# Substitutions in a minibinder against a DUF4833 domain-containing protein

The target was a DUF4833 domain-containing protein from Sediminibacterium.

Target sequence: MPTTMDPQDTFPVPTNIKNQLFYLQRTTNTNTVIYALNINDKGVLDESNPVKVFWIRYPEGGMQKDLNFIQKAFAYGTLSKKNKDGSFTIQLVAYKKKPFTLKKSPLDNTYKLYTLINNKEAEIKRVFIKIDPGGSLFSPNIAYVEMKGKEAISSKPIMERFKP

Starting binder sequence: GLQDLIKMAEENGYELKEEKPLKLNNGMPIRYAMLKKDKKRVEIVQYGKNAVVFLFDADTGLELSDIEKPIDEIFSEEFKKLIN

Backbone model:
Amino acid sequence: MPTTMDPQDTFPVPTNIKNQLFYLQRTTNTNTVIYALNINDKGVLDESNPVKVFWIRYPEGGMQKDLNFIQKAFAYGTLSKKNKDGSFTIQLVAYKKKPFTLKKSPLDNTYKLYTLINNKEAEIKRVFIKIDPGGSLFSPNIAYVEMKGKEAISSKPIMERFKP
Amino acid sequence: GLQDLIKMAEENGYELKEEKPLKLNNGMPIRYAMLKKDKKRVEIVQYGKNAVVFLFDADTGLELSDIEKPIDEIFSEEFKKLIN
């Protein structure tokens, strides 16, 4: 719960989501996009598609739902590439300028998703998109994007807002 | 196809605001249409034999619903309910 936020941030905080990396929310409603490690029954990561993406539809009782093709291909899907050192570069299809690195944490040897927040390497936890009226499906009116996470070494909370 | 959905929306009072071909980031061609009626905005994307139809509240931008099906199967009651 982002309980330290102003009263208008009544968005739910996902809990008990297996292999969750981070979640994404937007002001249009409380439907939440989950990004999670794509691990098979044997605990092995799918290296061709290491991150899976799906809805939690909180207005509909918290139902898990697949993204439709356009939501996946244009808005919330990911592109992945395995790097020489065994990490993966992950890009959000809608904002490729801000890549993420999927790699094992030195602290517990589990995969985490990292990006720069305020020019510091951080484990991403939440992306929030403030959308204003007046846009359309392929041309949303985005006021700002907020990234919240934890610094990679210190684990201190860290946050940045920017206009994409 | 897409023209049939546009025609049905227009018969229900929607005004076509934009129709154009587009390409997704991976180069896949799509057909796009946007229509408006009062406080409702309908956006239709055709890709191959499939389509997604989105309904938004035009004033707030709130996503109200969506349908994803083969474009020949979207017709009739389901589409009419979405746009009404």

All structures and effects described here were predicted by computer modelling, and none was verified by measurement.

## Histidine in place of Tyr32

The starting design served as the first reference. Its strand residue Tyr32, which rested against the target's Phe138, was replaced with histidine. Predicted binding was essentially unchanged. Histidine kept the contact, suggesting that a smaller ring could serve here, but the substitution was not retained.

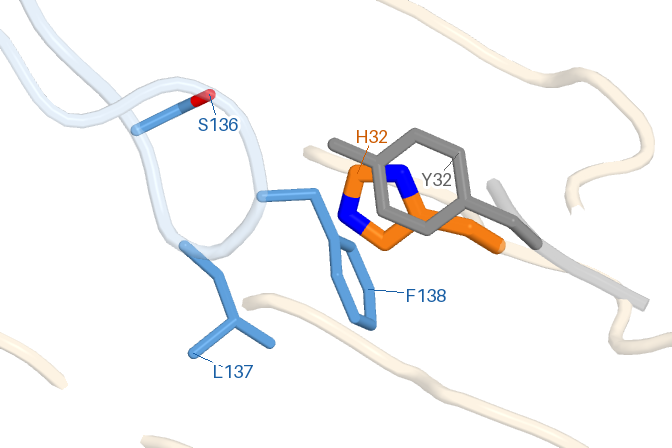
Histidine (orange) in place of the binder's Tyr32 (gray), with target Ser136, Leu137 and Phe138 in blue. Here and below, any dashes link polar atoms that lie close in one sampled model; a bond that most other predictions lack is treated as absent in the text.

## Glutamate in place of Asn25

Glutamate replaced the binder's loop residue Asn25, which hydrogen-bonded to the backbone of target Val93 and touched target Lys96. Predicted affinity held about level, and the reference stayed. Glu25 formed a salt bridge with Lys96, perhaps offsetting the lost hydrogen bond.

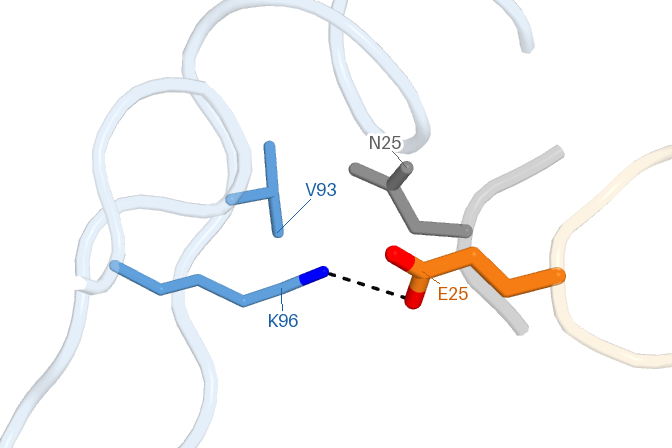
Glutamate in place of Asn25, with target Val93 and Lys96.

## Leucine in place of Glu68

The binder's Glu68 lay against target Asn68 and hydrogen-bonded to the backbone of target Phe69. With leucine at this strand position, predicted affinity fell. Leucine still touched Asn68, but its hydrocarbon side chain could not make the hydrogen bond, a likely cause of the loss.

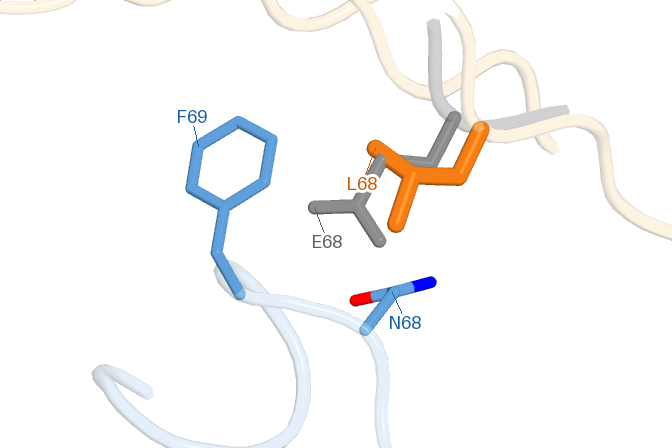
Leucine in place of Glu68, with target Asn68 and Phe69.

## Serine in place of Phe54

From a binder strand, Phe54 reached the target's Ile70, Gln71 and Leu137. Substituting serine brought a predicted loss. Ser54 made no lasting target contact, probably being too small and polar to fill the ring's largely hydrophobic space.

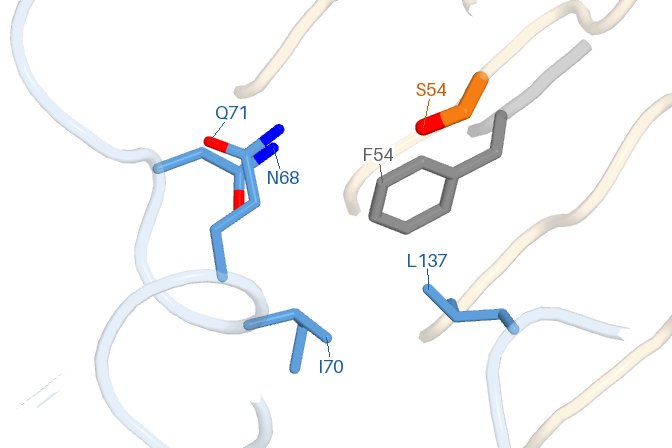
Serine in place of Phe54, with target Asn68, Ile70, Gln71 and Leu137.

## Isoleucine in place of Val52

On the same strand, Val52 sat against target Asn68 and Ile70. Isoleucine here was expected to reduce affinity. It kept both contacts, but binder Asp66 lost its hydrogen bond to Asn68, so the extra bulk may have disturbed a close fit.

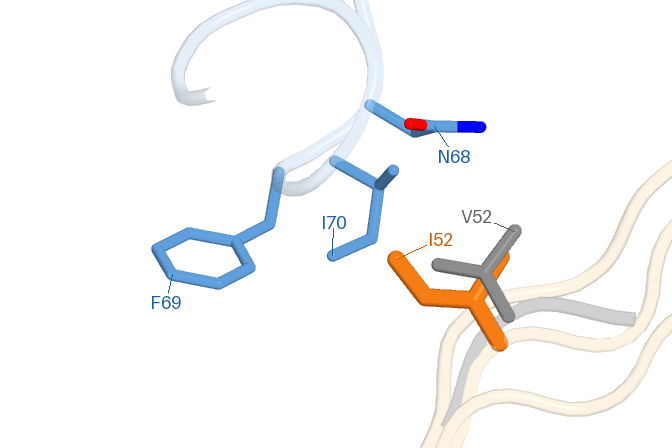
Isoleucine in place of Val52, with target Asn68, Phe69 and Ile70.

## Asparagine in place of Val52

Another candidate put polar asparagine where Val52 met target Asn68 and Ile70. Predicted binding was reduced. Asn52 hydrogen-bonded to Asn68 but let go of Ile70, and binder Asp66 again lost its bond to Asn68. Both results suggested a preference for a compact, nonpolar side chain.

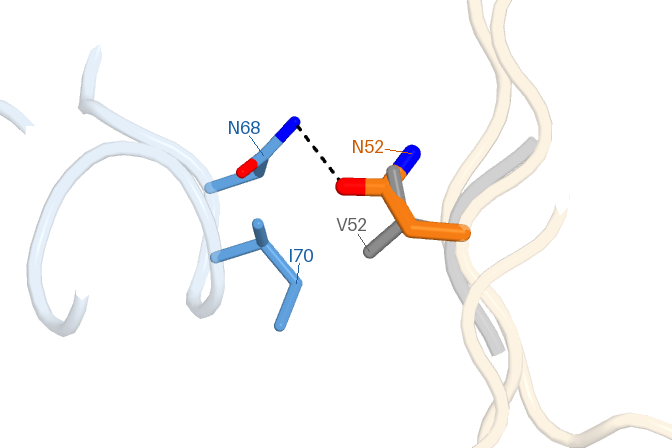
Asparagine in place of Val52, with target Asn68 and Ile70.

## Arginine in place of Glu68

Arginine reversed the charge of binder Glu68, the partner of target Asn68 and the Phe69 backbone. Predicted affinity fell sharply. The binder could not be placed reliably, leaving its contacts unknown. Like leucine, arginine lacks a side-chain acceptor for a backbone NH, and its length and charge may have added to the cost.

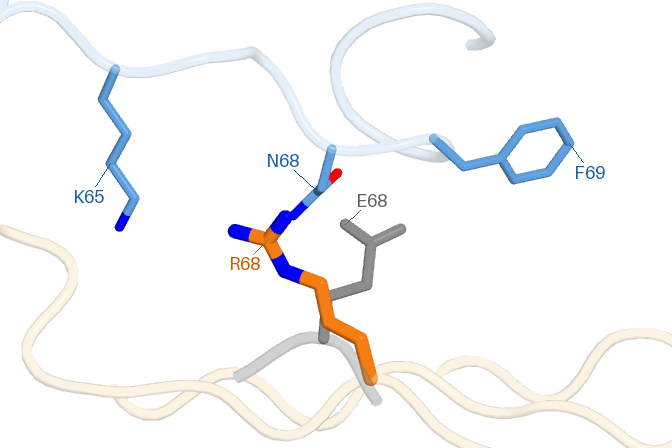
Arginine in place of Glu68, with target Lys65, Asn68 and Phe69.

## Lysine in place of Glu63

Glu63, in a binder loop, only grazed target Asn29. Changing it to lysine produced a large predicted loss, with no dependable arrangement of the complex. Glu63 had paired with target Arg57 in some earlier candidates, so lysine may have been repelled by a positively charged neighbourhood.

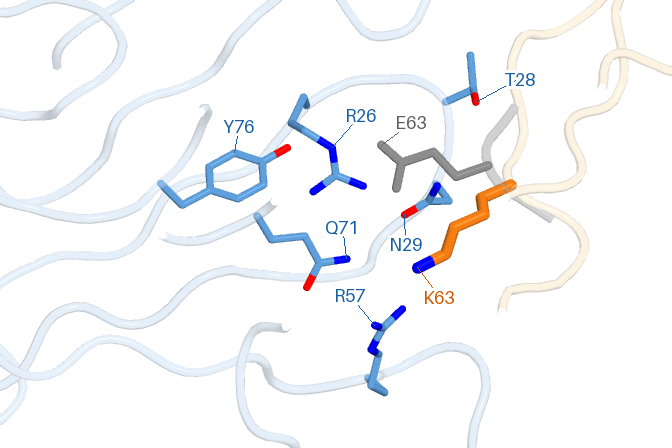
Lysine in place of Glu63, with target Arg26, Thr28, Asn29, Arg57, Gln71 and Tyr76.

## Isoleucine in place of Phe54

This candidate offered isoleucine to target Ile70, Gln71 and Leu137, the neighbours of binder Phe54. Predicted affinity fell. Ile54 merely brushed Leu137, and binder Val52 lost contact with target Asn68. Hydrophobicity alone seemed insufficient without the reach of the ring.

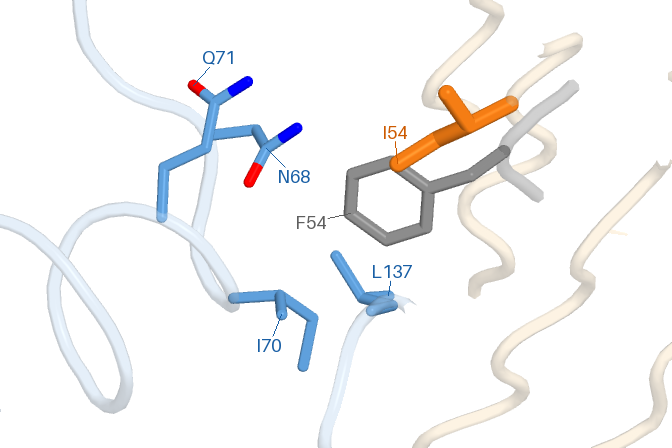
Isoleucine in place of Phe54, with target Asn68, Ile70, Gln71 and Leu137.

## Tyrosine in place of Arg41

Tyrosine replaced the binder's strand residue Arg41, which skimmed target Gly135 and Ser136. The result was a predicted loss. Tyr41 found no stable partner, and binder Glu43 came away from Ser136, hinting at a poorer fit against this target loop.

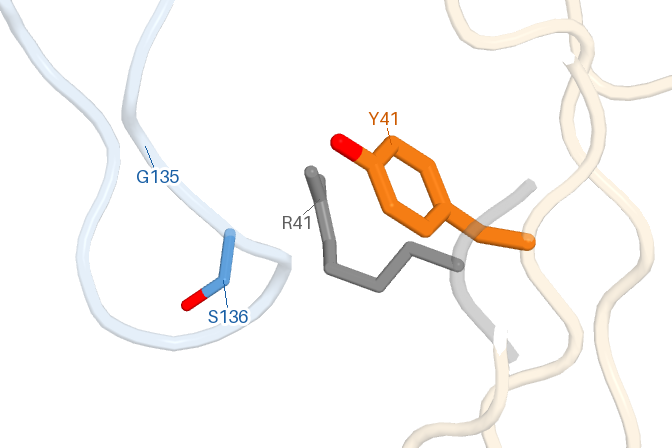
Tyrosine in place of Arg41, with target Gly135 and Ser136.

## Proline in place of Asn25

Proline took the loop position from which binder Asn25 contacted target Lys96 and the Val93 backbone. Predicted affinity rose, and this candidate became the reference. Pro25 gave up those contacts to settle against target Phe74, while binder Leu24 gained contact with target Ile70. The rigid, nonpolar ring probably helped seat the loop on the target's hydrophobic helix face.

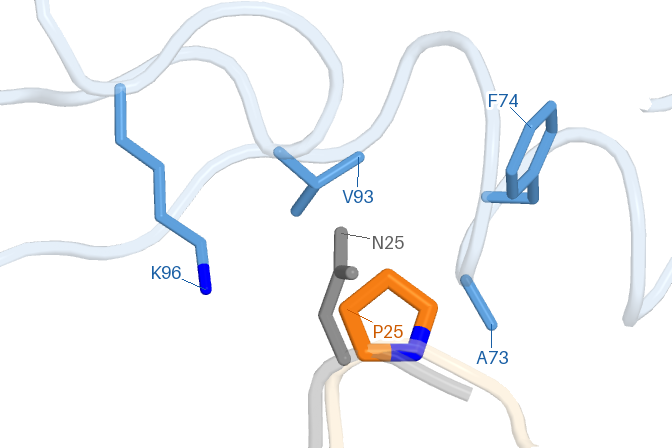
Proline in place of Asn25, with target Ala73, Phe74, Val93 and Lys96.

## Glutamine in place of Arg31

With Pro25 retained, glutamine replaced Arg31, a binder strand residue without persistent target contact. Predicted binding improved, making this the new reference.

Gln31 also stayed clear of the target, but contacts shifted elsewhere. Binder Glu63 gained a salt bridge with target Arg26 and a backbone-to-backbone hydrogen bond with target Thr28, while losing a hydrogen bond to target Gln71. Binder Leu62 left target Asn29. Any benefit was presumably indirect, perhaps from lowering the binder's positive charge.

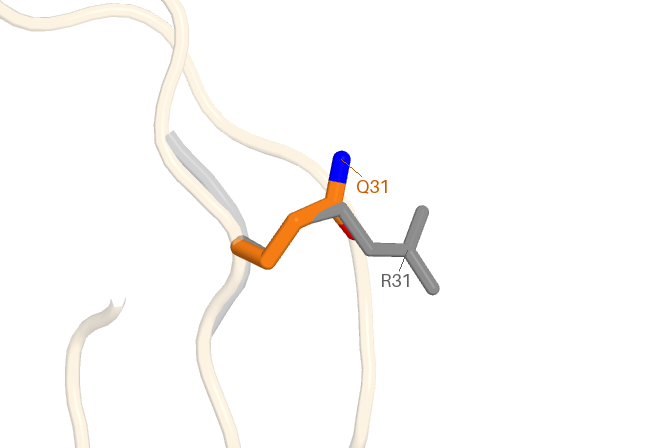
Glutamine in place of Arg31, with no target residue near enough to show.

## Glutamate in place of Lys36

In the reference carrying Pro25 and Gln31, strand residue Lys36 had no regular target partner. Glutamate there was expected to reduce affinity. It found no partner either, while binder Leu62 shifted from target Thr28 to Asn29 and binder Glu63 lost its backbone hydrogen bonds with both. The link was unclear, but adding negative charge was apparently no general recipe.

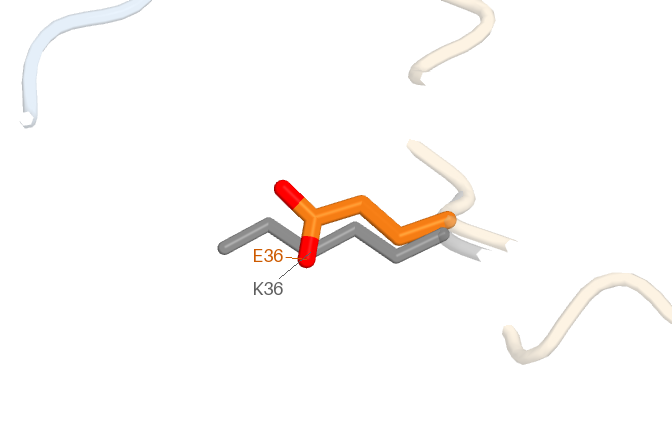
Glutamate in place of Lys36, with no target residue close enough to draw.

## Leucine in place of Met34

The binder's Met34, on the same strand, lightly touched target Ser136. With leucine substituted, predicted binding was reduced. Leu34 made the same glancing contact, so the contacts did not explain the loss.

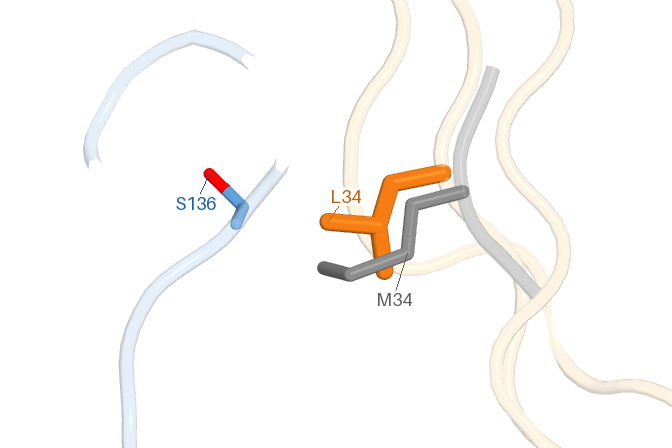
Leucine in place of Met34, with target Ser136.

## Isoleucine in place of Glu43

Isoleucine replaced binder strand residue Glu43, which lay against target Ser136 and Leu137 and hydrogen-bonded to the Leu137 backbone. Predicted affinity fell steeply. Ile43 kept only the packing against Leu137. Despite new contacts elsewhere, binder Leu22, Ile30 and Val45 all parted from target Phe138. The hydrogen bond may have held this target loop in position.

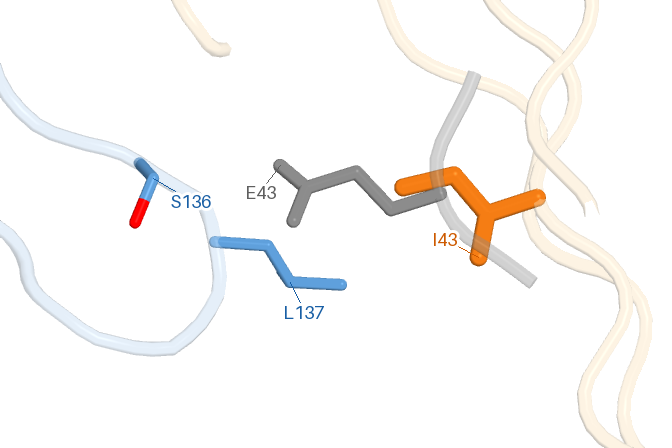
Isoleucine in place of Glu43, with target Ser136 and Leu137.

## Glutamine in place of Glu10

Glu10, in the binder's first helix, made no sustained contact with the target. Glutamine left predicted binding about the same and was not carried forward. It too stayed off the interface, where a neutral result was unsurprising.

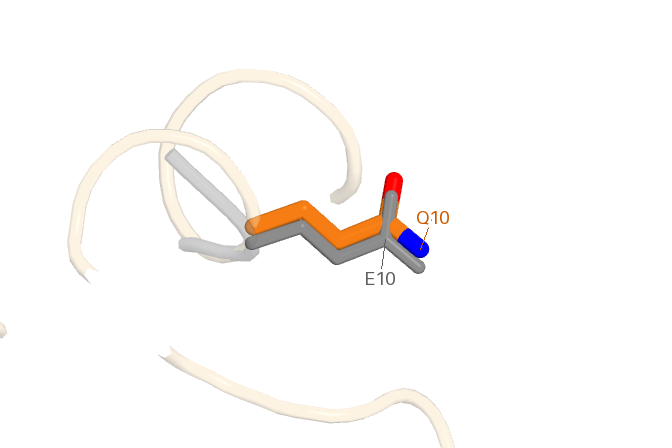
Glutamine in place of Glu10, with no target residue near enough to appear.

## Tryptophan in place of Glu43

Tryptophan took the site where binder Glu43 touched target Ser136 and Leu137 and bonded to the latter's backbone. A large predicted loss followed. Trp43 packed against target Leu137 and Phe138 without that hydrogen bond, and binder Glu63 lost its backbone pairing with target Thr28. As with isoleucine, hydrophobic contact seemed unable to replace the polar anchor.

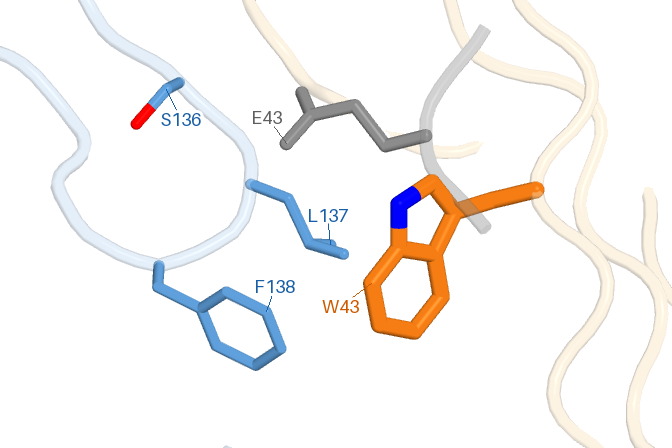
Tryptophan in place of Glu43, with target Ser136, Leu137 and Phe138.

## The final design

The best design combined proline in place of Asn25 with glutamine in place of Arg31. Its predicted binding was greatly improved over the start, and its interface was modelled with confidence.

Final binder sequence: GLQDLIKMAEENGYELKEEKPLKLPNGMPIQYAMLKKDKKRVEIVQYGKNAVVFLFDADTGLELSDIEKPIDEIFSEEFKKLIN

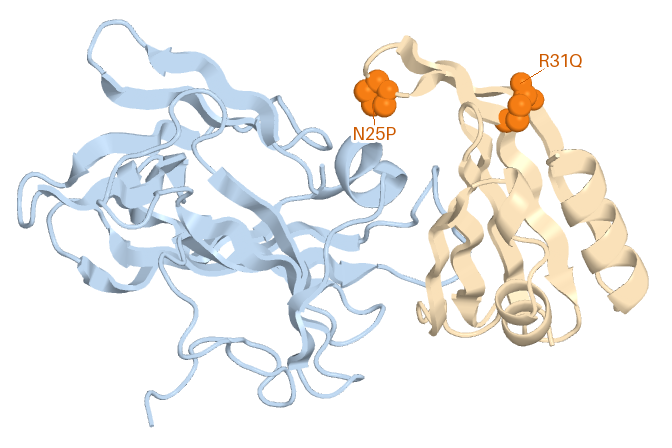
The final complex, with the target pale blue, the binder pale orange, and the Pro25 and Gln31 side chains as orange spheres.

## What this target wants from a binder

The predictions favored broad hydrophobic coverage. Binder Leu24, Pro25, Met28, Val45 and Tyr47 covered the target's helical Phe69, Ile70 and Phe74, while Leu22, Leu24, Ile30, Tyr32 and Val45 gathered around target Phe138. Shape mattered, with rigid proline preferred at binder position 25, compact valine at 52 and an aromatic ring at 54. Histidine was tolerated at 32.

Around this core, the predictions favored acidic binder residues: Glu43 and Glu68 bonding to the target backbone at Leu137 and Phe69, and Glu63 and Asp66 pairing with target Arg26 and Arg57, respectively. Away from direct contact, glutamine was preferred to arginine at 31.

The substitutions most to avoid were positive charges at binder positions 63 and 68 and hydrophobic side chains at 43. The predictions also favored keeping Met34, Lys36 and Arg41, showing that a residue with little target contact was not necessarily free to change.